# Fitting a two-helix minibinder to a DinB superfamily protein

A tyrosine stands out from a helix otherwise rich in alanine and glycine on this target, a DinB superfamily protein from Desulfovibrionaceae. An 84-residue minibinder was modelled with its two helices lying across that surface. Every structure and binding verdict here comes from computation, not experiment.

Target sequence: MQASFISAQELVRAVLGVVGECFDGAQDRGAFLVPGQGGLLALLDGLSASQASTPVAGESIATHALHLAFSLDAFTDWIEGTRDKEYDWESSWTVSTVNEREWLAVRRRMADQAGRLREVIERRAPVDPEAAWSAAGVLAHTAYHLGAVQVKADVLSNGH

Starting binder: GDDDDDDDEEEEEEEEILQAVLNALLEVVKIYKKENEKQVKYYAEKNGEDEEEAKAYLAFANENAFKQAFKVVRILYSILFKIS

Predicted complex (target, then binder):
Amino acid sequence: MQASFISAQELVRAVLGVVGECFDGAQDRGAFLVPGQGGLLALLDGLSASQASTPVAGESIATHALHLAFSLDAFTDWIEGTRDKEYDWESSWTVSTVNEREWLAVRRRMADQAGRLREVIERRAPVDPEAAWSAAGVLAHTAYHLGAVQVKADVLSNGH
Amino acid sequence: GDDDDDDDEEEEEEEEILQAVLNALLEVVKIYKKENEKQVKYYAEKNGEDEEEAKAYLAFANENAFKQAFKVVRILYSILFKIS
Repeated sequence: MQASFISAQELVRAVLGVVGECFDGAQDRGAFLVPGQGGLLALLDGLSASQASTPVAGESIATHALHLAFSLDAFTDWIEGTRDKEYDWESSWTVSTVNEREWLAVRRRMADQAGRLREVIERRAPVDPEAAWSAAGVLAHTAYHLGAVQVKADVLSNGH
Repeated sequence: GDDDDDDDEEEEEEEEILQAVLNALLEVVKIYKKENEKQVKYYAEKNGEDEEEAKAYLAFANENAFKQAFKVVRILYSILFKIS
């Protein structure tokens, strides 16, 4: 019976794969994106700061990116085991516009964070239930904001 | 190489990891529903609109946000229990 269930290592590898897909997109096969569909980093790279600062159905993409970058730091800390910091989640939503230098910095920050996040998940989630919980949480949180950004970026690109 | 000598201890540790992931998936939907309600109230107040107008304004992006998060939840659930 135990041989028919997924191992913790296999589950974590699947989580890492889907996390990677959220940021980097699907190549030949996607877990939830269509083959060849870009991930969050490609979507953000395709936008000017002016586009990223334009509200669409709520917050601008810049707001989503800064909030997500904040959350990636918080989840990375929690997964690694640093759980005594206070995080001001409400303030993470307060920036709505960026200039081109700030926009480049946000995108570079997020690319670095995606790498750090995957490293701590790989190391911690197989052996710590709190880290595993947080890895699943950050994956769902990232997918949520990817979904919002997909629609907003599509509107900005197509002008329909 | 991970030749562990205690199958019962390893099984309990794996069960805790799997259960933690399941618990996270169950909580995510509750968390996002609560945050969506706060967002609706914020935009209704900011724009001088009632909550139904704010909800309609936000729904265009929020529906796809939930859709992508839910796809991930279904994928992890399927992998966890080997359902395809």

Each mutant was built on and compared with the baseline, the best design up to that point. Substitutions are always in the binder, and the residues they contact belong to the target.

## 1. Gln39Arg

Gln39, on the binder's first helix, hydrogen-bonded to the target's loop residue Glu59. Looking at Gln39Arg, the predicted binding verdict was favorable. Arginine formed a salt bridge with Glu59, and that charge pairing probably explains the gain. This mutant became the baseline.

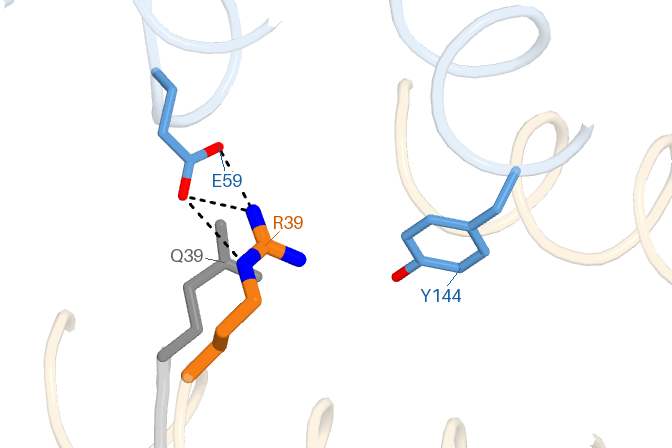
Gln39Arg near Glu59 and Tyr144, with the old side chain gray, the new one orange and target residues blue. Here and below, any dashes link polar atoms that lie close in one sampled model; a bond that most other predictions lack is treated as absent in the text.

## 2. Leu18Ser

Leu18, also on the first helix, rested against the target's Leu11. Here's the takeaway for Leu18Ser: predicted binding deteriorated sharply. No reliable bound arrangement emerged, perhaps because a small, polar serine covers a hydrophobic patch poorly.

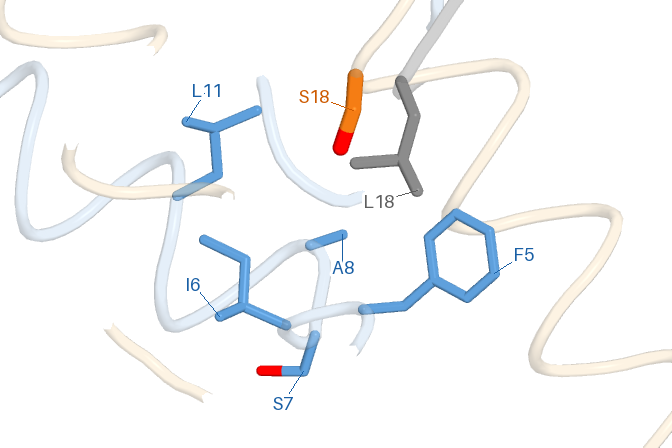
Leu18Ser with target residues Phe5, Ile6 and Leu11.

## 3. Arg39His

Arg39 held the salt bridge to Glu59. Put simply, Arg39His was predicted to make the binder stick less tightly. Histidine managed a hydrogen bond to Glu59, but it is shorter and mostly uncharged, so likely a poorer partner for a carboxylate.

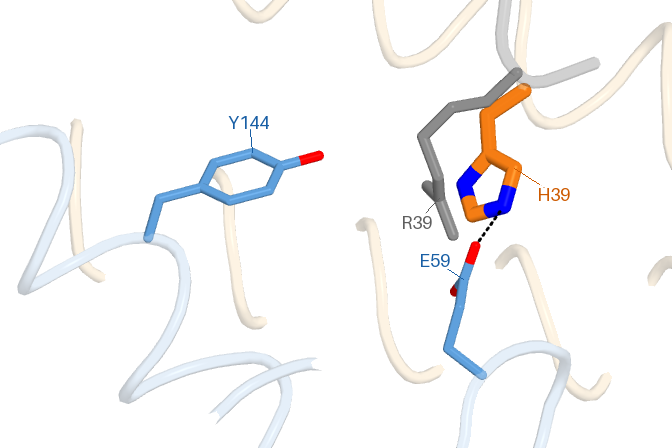
Arg39His with the target's Glu59 and Tyr144.

## 4. Ala61Val

Ala61, on the second helix, touched the target's Ala148 and Lys152. For Ala61Val, the computed verdict was neutral. Valine kept the same partners, suggesting room for extra bulk but little reward for it. The baseline stayed as it was.

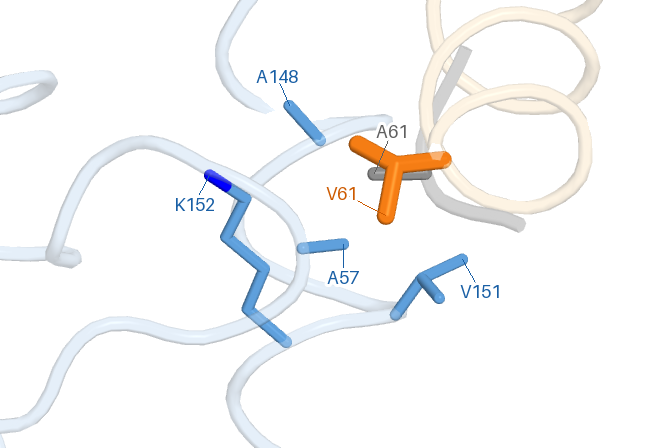
Ala61Val beside the target's Ala148, Val151 and Lys152.

## 5. Ala20Met

Ala20, on the first helix, nestled against the target's Pro129 and Trp133. The takeaway for Ala20Met: modelled binding deteriorated badly. Methionine found no stable partner, and the binder's Ile17 lost hold of target residues Pro126 through Asp128. The longer side chain probably could not fit where the helix approaches so closely.

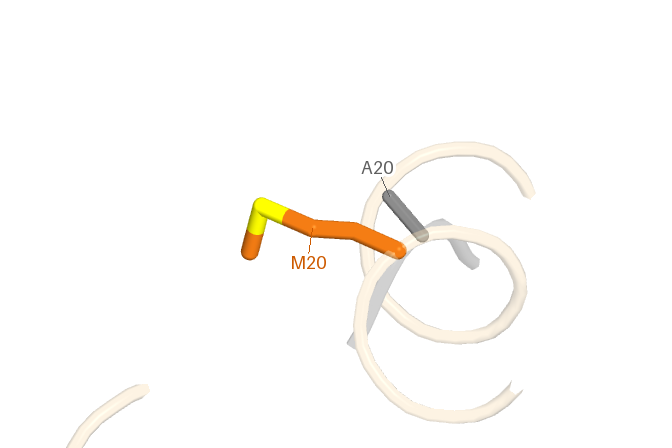
Ala20Met, with the old binder laid onto the new pose and no target residue near enough to draw.

## 6. Leu80Arg

Leu80, late in the second helix, leaned on the target's Leu11. Put simply, Leu80Arg was expected to make the binder hold far less tightly. Its placement became uncertain, plausibly because a charge is costly to bury among nonpolar side chains.

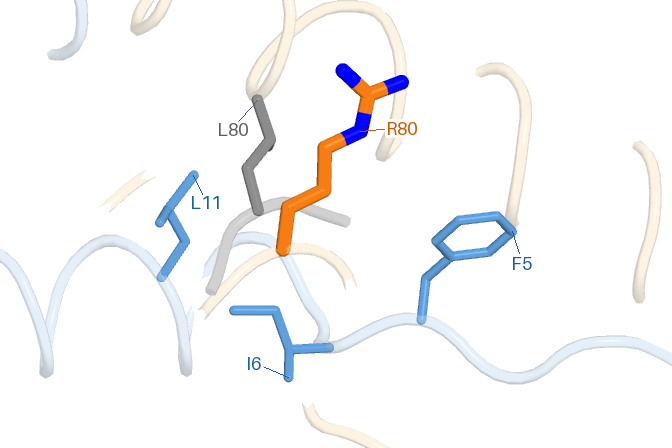
Leu80Arg with the target's Phe5, Ile6 and Leu11.

## 7. Asp3Arg/Glu14Asp/Ala61Val

Asp3, in the binder's opening loop, had no lasting target contact. Glu14, on the first helix, touched Ala8 and hydrogen-bonded to its backbone, while Ala61 met Ala148 and Lys152. Looking at this trio, the predicted verdict was favorable.

Arg3 still had no steady partner, Asp14 kept the Ala8 contacts and added Ser7, and Val61 also reached Val151. Closer packing may have helped, but Ala61Val alone had been neutral and the others were not isolated, so no one substitution earns the credit. All three entered the baseline.

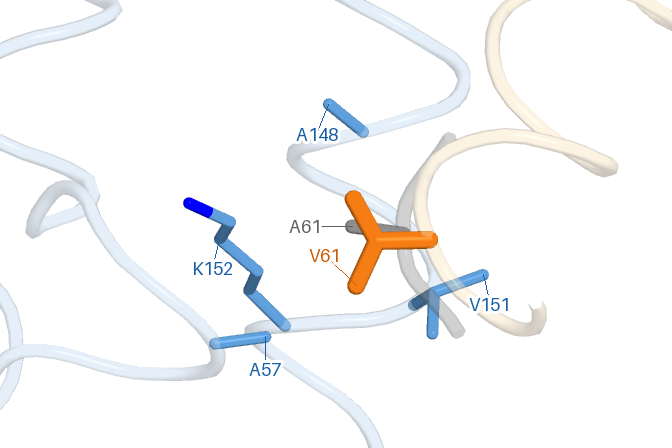
Ala61Val in the triple mutant, with the target's Ala148, Val151 and Lys152.

## 8. Tyr32Glu

The binder's Tyr32, on the first helix, lay against the target's His141 and Tyr144. Here's the takeaway for Tyr32Glu: computed binding deteriorated. Glutamate retained only Tyr144, and the binder's Asn36 lost its hydrogen bond to that tyrosine. A broad ring likely covers these aromatic neighbors better than a carboxylate does.

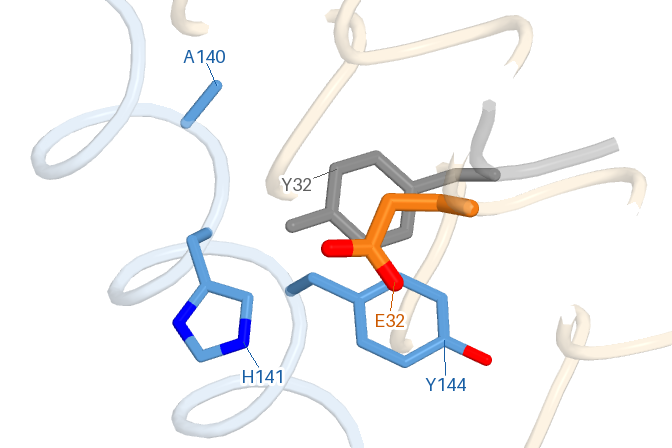
Tyr32Glu with the target's Ala140, His141 and Tyr144.

## 9. Ile17Val/Leu18Ser/Tyr32Glu

Ile17, on the first helix, bridged Ala8, the Pro126 to Pro129 stretch and Ala132. Leu18 now covered Phe5, Ile6 and Leu11, and Tyr32 met His141 and Tyr144. Put simply, this combination was predicted to loosen the binder's grip.

Val17 kept only Ala8, Ser18 merely grazed Leu11, and Glu32 touched Tyr144 and hydrogen-bonded to His141. Lost nonpolar packing is a likely cause. The contacts do not explain why the drop was milder than for Leu18Ser alone on the earlier baseline.

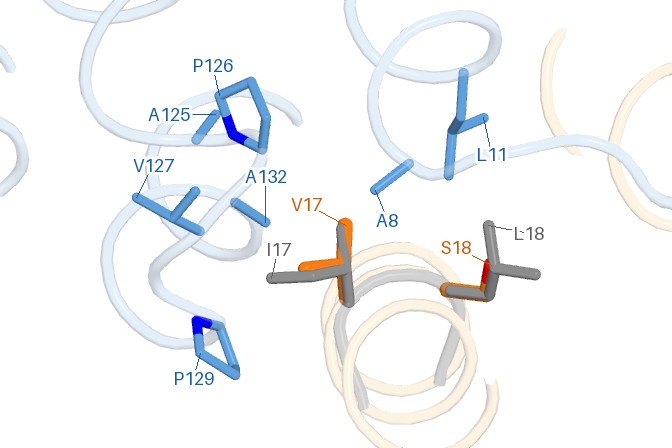
Ile17Val and Leu18Ser with target residues including Ala8, Leu11, Pro126 and Pro129.

## 10. Leu25Val/Ala65Lys/Leu80His

Leu25, on the first helix, brushed Ala136. On the second, Ala65 sat against Tyr144 and Ala148, and Leu80 lightly touched Ser4, Ile6 and Leu11. Looking at these together, the modelled verdict was strongly unfavorable. No trustworthy pose was found. Lysine may have crowded a tight spot, or histidine may have suited the nonpolar patch poorly, but the effects cannot be separated.

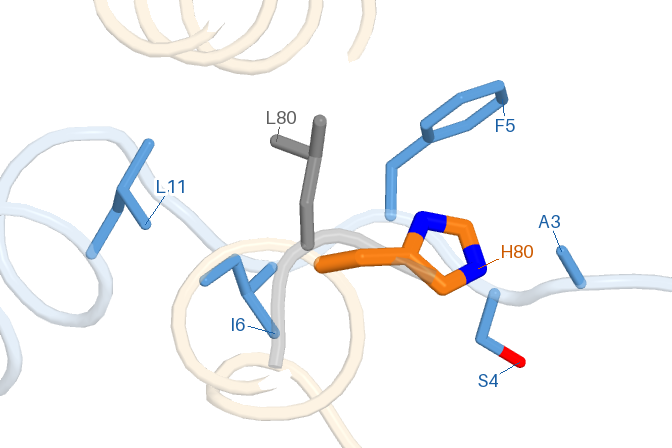
Leu80His laid onto the earlier design's pose, near the target's Phe5, Ile6 and Leu11.

## 11. Glu35Gln/Leu80Tyr/Lys82Gly

Glu35, on the first helix, touched Tyr144, and Leu80 skimmed Ser4, Ile6 and Leu11. Lys82, in the binder's tail, rested on Ser4 and Ile6. The takeaway for this set: predicted binding fell steeply.

Gln35 had no steady contact, Tyr80 only grazed Phe5, Ile6 and Leu11, and Gly82 scarcely reached Phe5. Every mutant replacing Leu80 had fared much worse, which casts suspicion on Leu80Tyr without proving it responsible.

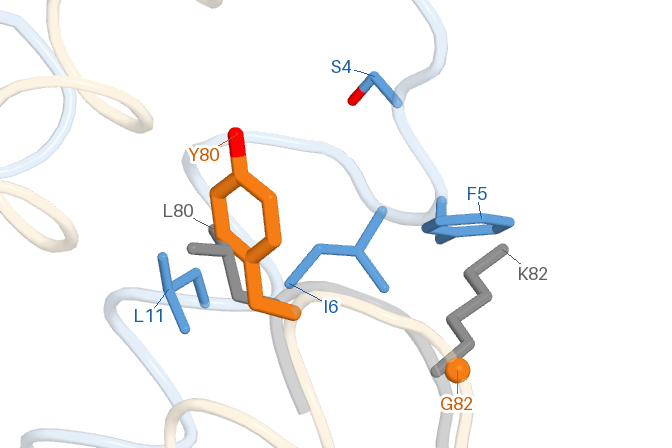
Leu80Tyr and Lys82Gly with the target's Ser4, Phe5, Ile6 and Leu11.

## 12. Glu27Phe

Glu27, on the first helix, made only glancing contact with the target's Trp133. Put simply, Glu27Phe was predicted to make the binder stick less tightly. Phenylalanine did pack against the tryptophan, but the binder's Tyr32 lost His141, Asn36 lost its bond to Tyr144, and Leu58 left Ala57. Those losses may have outweighed this and other new contacts.

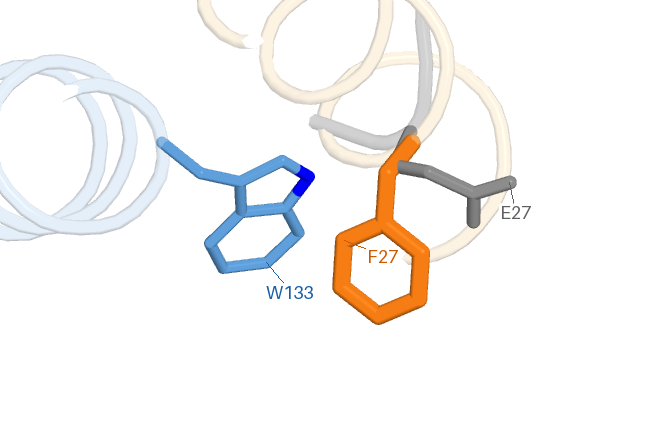
Glu27Phe beside the target's Trp133.

## 13. Ile17Glu

Ile17 filled the space between Ala8, the Pro126 to Pro129 stretch and Ala132. For Ile17Glu, the computed verdict was strongly unfavorable. The binder had no dependable pose, probably because a negative charge had entered a largely nonpolar niche bordered by the target's Asp128.

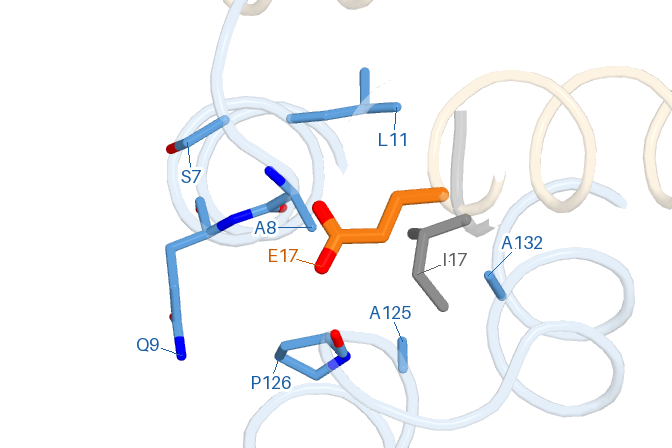
Ile17Glu laid onto the earlier design's pose, near the target's Ala8, Leu11, Pro126 and Ala132.

## 14. Lys82Gly

Lys82 lay on the target's Ser4 and Ile6. Here's the takeaway for Lys82Gly: predicted binding held steady. Glycine just brushed Ser4, while the binder's Phe81 picked up the target's Gln2. The lysine seemed dispensable, pointing to the other substitutions as likelier causes of mutant 11's decline. The baseline was unchanged.

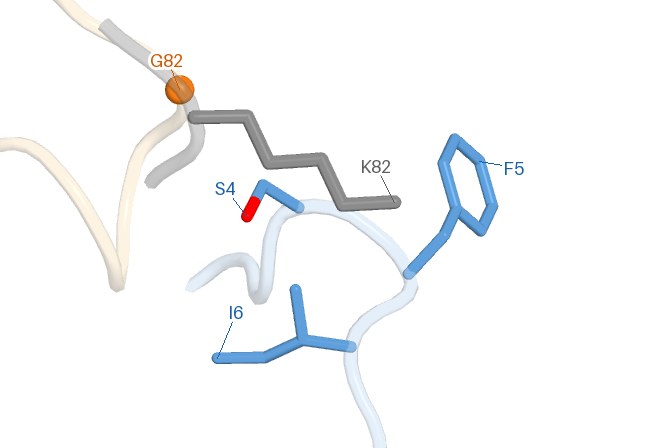
Lys82Gly with the target's Ser4, Phe5 and Ile6.

## 15. Leu18Phe/Arg39Leu/Val72Met

Leu18 covered Phe5, Ile6 and Leu11. Arg39 paired with Glu59 and hydrogen-bonded to the Ala57 backbone, though it sat near the positive Lys152. Val72, on the second helix, touched Phe32 and Leu139. Put simply, these substitutions were expected to weaken the hold greatly.

The model could not place the binder with confidence. Leucine cannot form a salt bridge, and the larger residues at 18 and 72 may have overfilled their sites, but the blame cannot be divided.

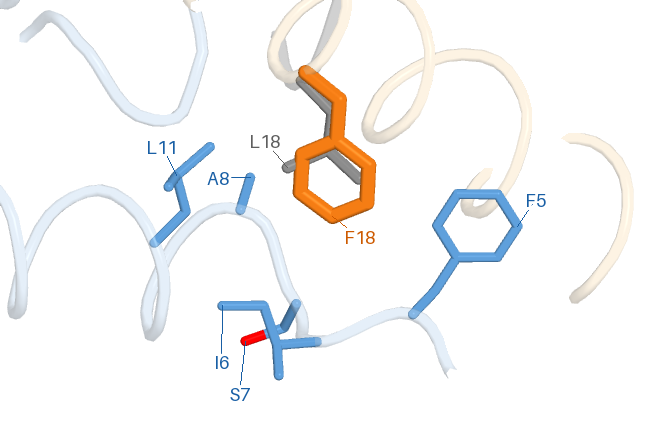
Leu18Phe with the target's Phe5, Ile6 and Leu11.

## 16. Arg39Gln

Arg39 engaged both Glu59 and the Ala57 backbone. Looking at Arg39Gln, the predicted verdict was unfavorable. Glutamine kept only a hydrogen bond to Glu59. This mirrored the first mutant and again suggested that the positive charge mattered.

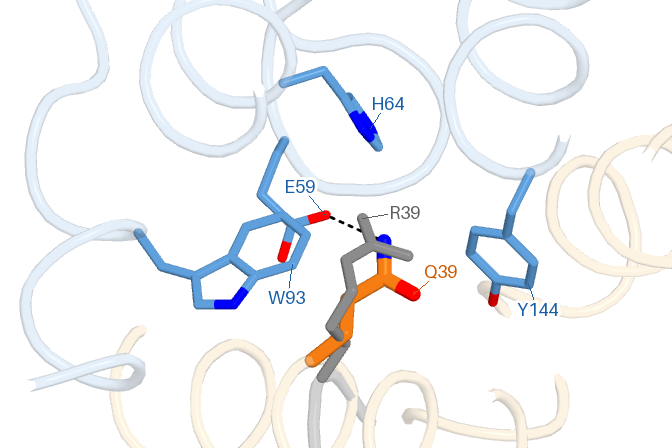
Arg39Gln, with the old binder laid onto the new pose, near target residues including Glu59 and Tyr144.

## 17. Asn64Val

Asn64, on the second helix, packed against Gly147 and Val151 and hydrogen-bonded to Gln150 and the Gly147 backbone. The takeaway for Asn64Val: modelled binding deteriorated sharply. Valine kept only Val151, and the binder's Phe60 lost Ala57 and Val155. Glycine leaves the target's backbone accessible, and asparagine's amide probably exploited that in a way valine could not.

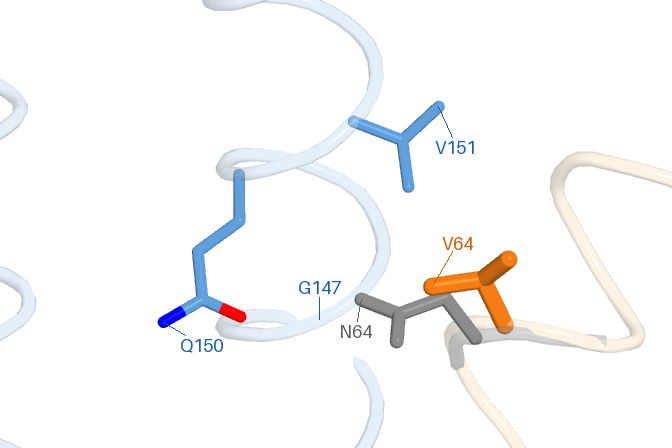
Asn64Val with the target's Gly147, Gln150 and Val151.

## What this target wants

The best design was mutant 7, carrying Asp3Arg/Glu14Asp/Gln39Arg/Ala61Val. It was predicted to bind far better than the start, with a confidently modelled interface.

Final binder: GDRDDDDDEEEEEDEEILQAVLNALLEVVKIYKKENEKRVKYYAEKNGEDEEEAKAYLAFVNENAFKQAFKVVRILYSILFKIS

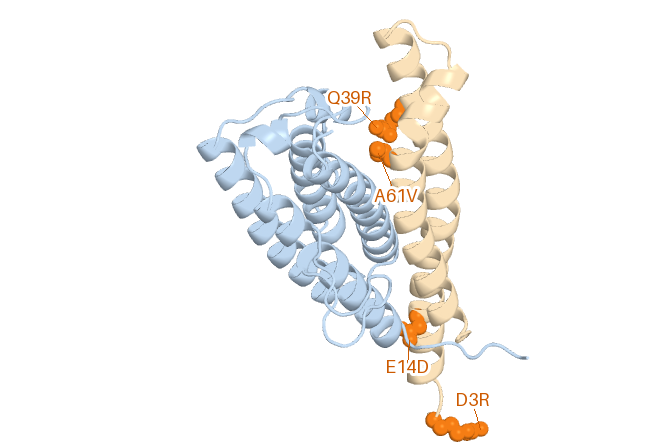
The final complex, with the target pale blue, the binder pale orange and side chains that differ from the start as orange spheres.

The predictions favor well-fitted aliphatic side chains around the target's N-terminal segment: the binder's Ile17 between Ala8 and the Pro126 to Pro129 stretch, and Leu18 and Leu80 near Leu11. They also favor a small residue at binder position 20, facing Pro129 and Trp133, and a tyrosine at 32 against His141 and Tyr144.

The preferred polar anchors are the binder's Arg39, paired with Glu59, and Asn64, bonded to Gly147 and Gln150. Binder position 61 accepted alanine or valine, and 82 tolerated glycine.

The models argue against charged or small polar residues in the hydrophobic patch, bulk at position 20, and giving up either polar anchor. Even an inviting aromatic contact, like phenylalanine at 27 against Trp133, can leave predicted binding weaker overall.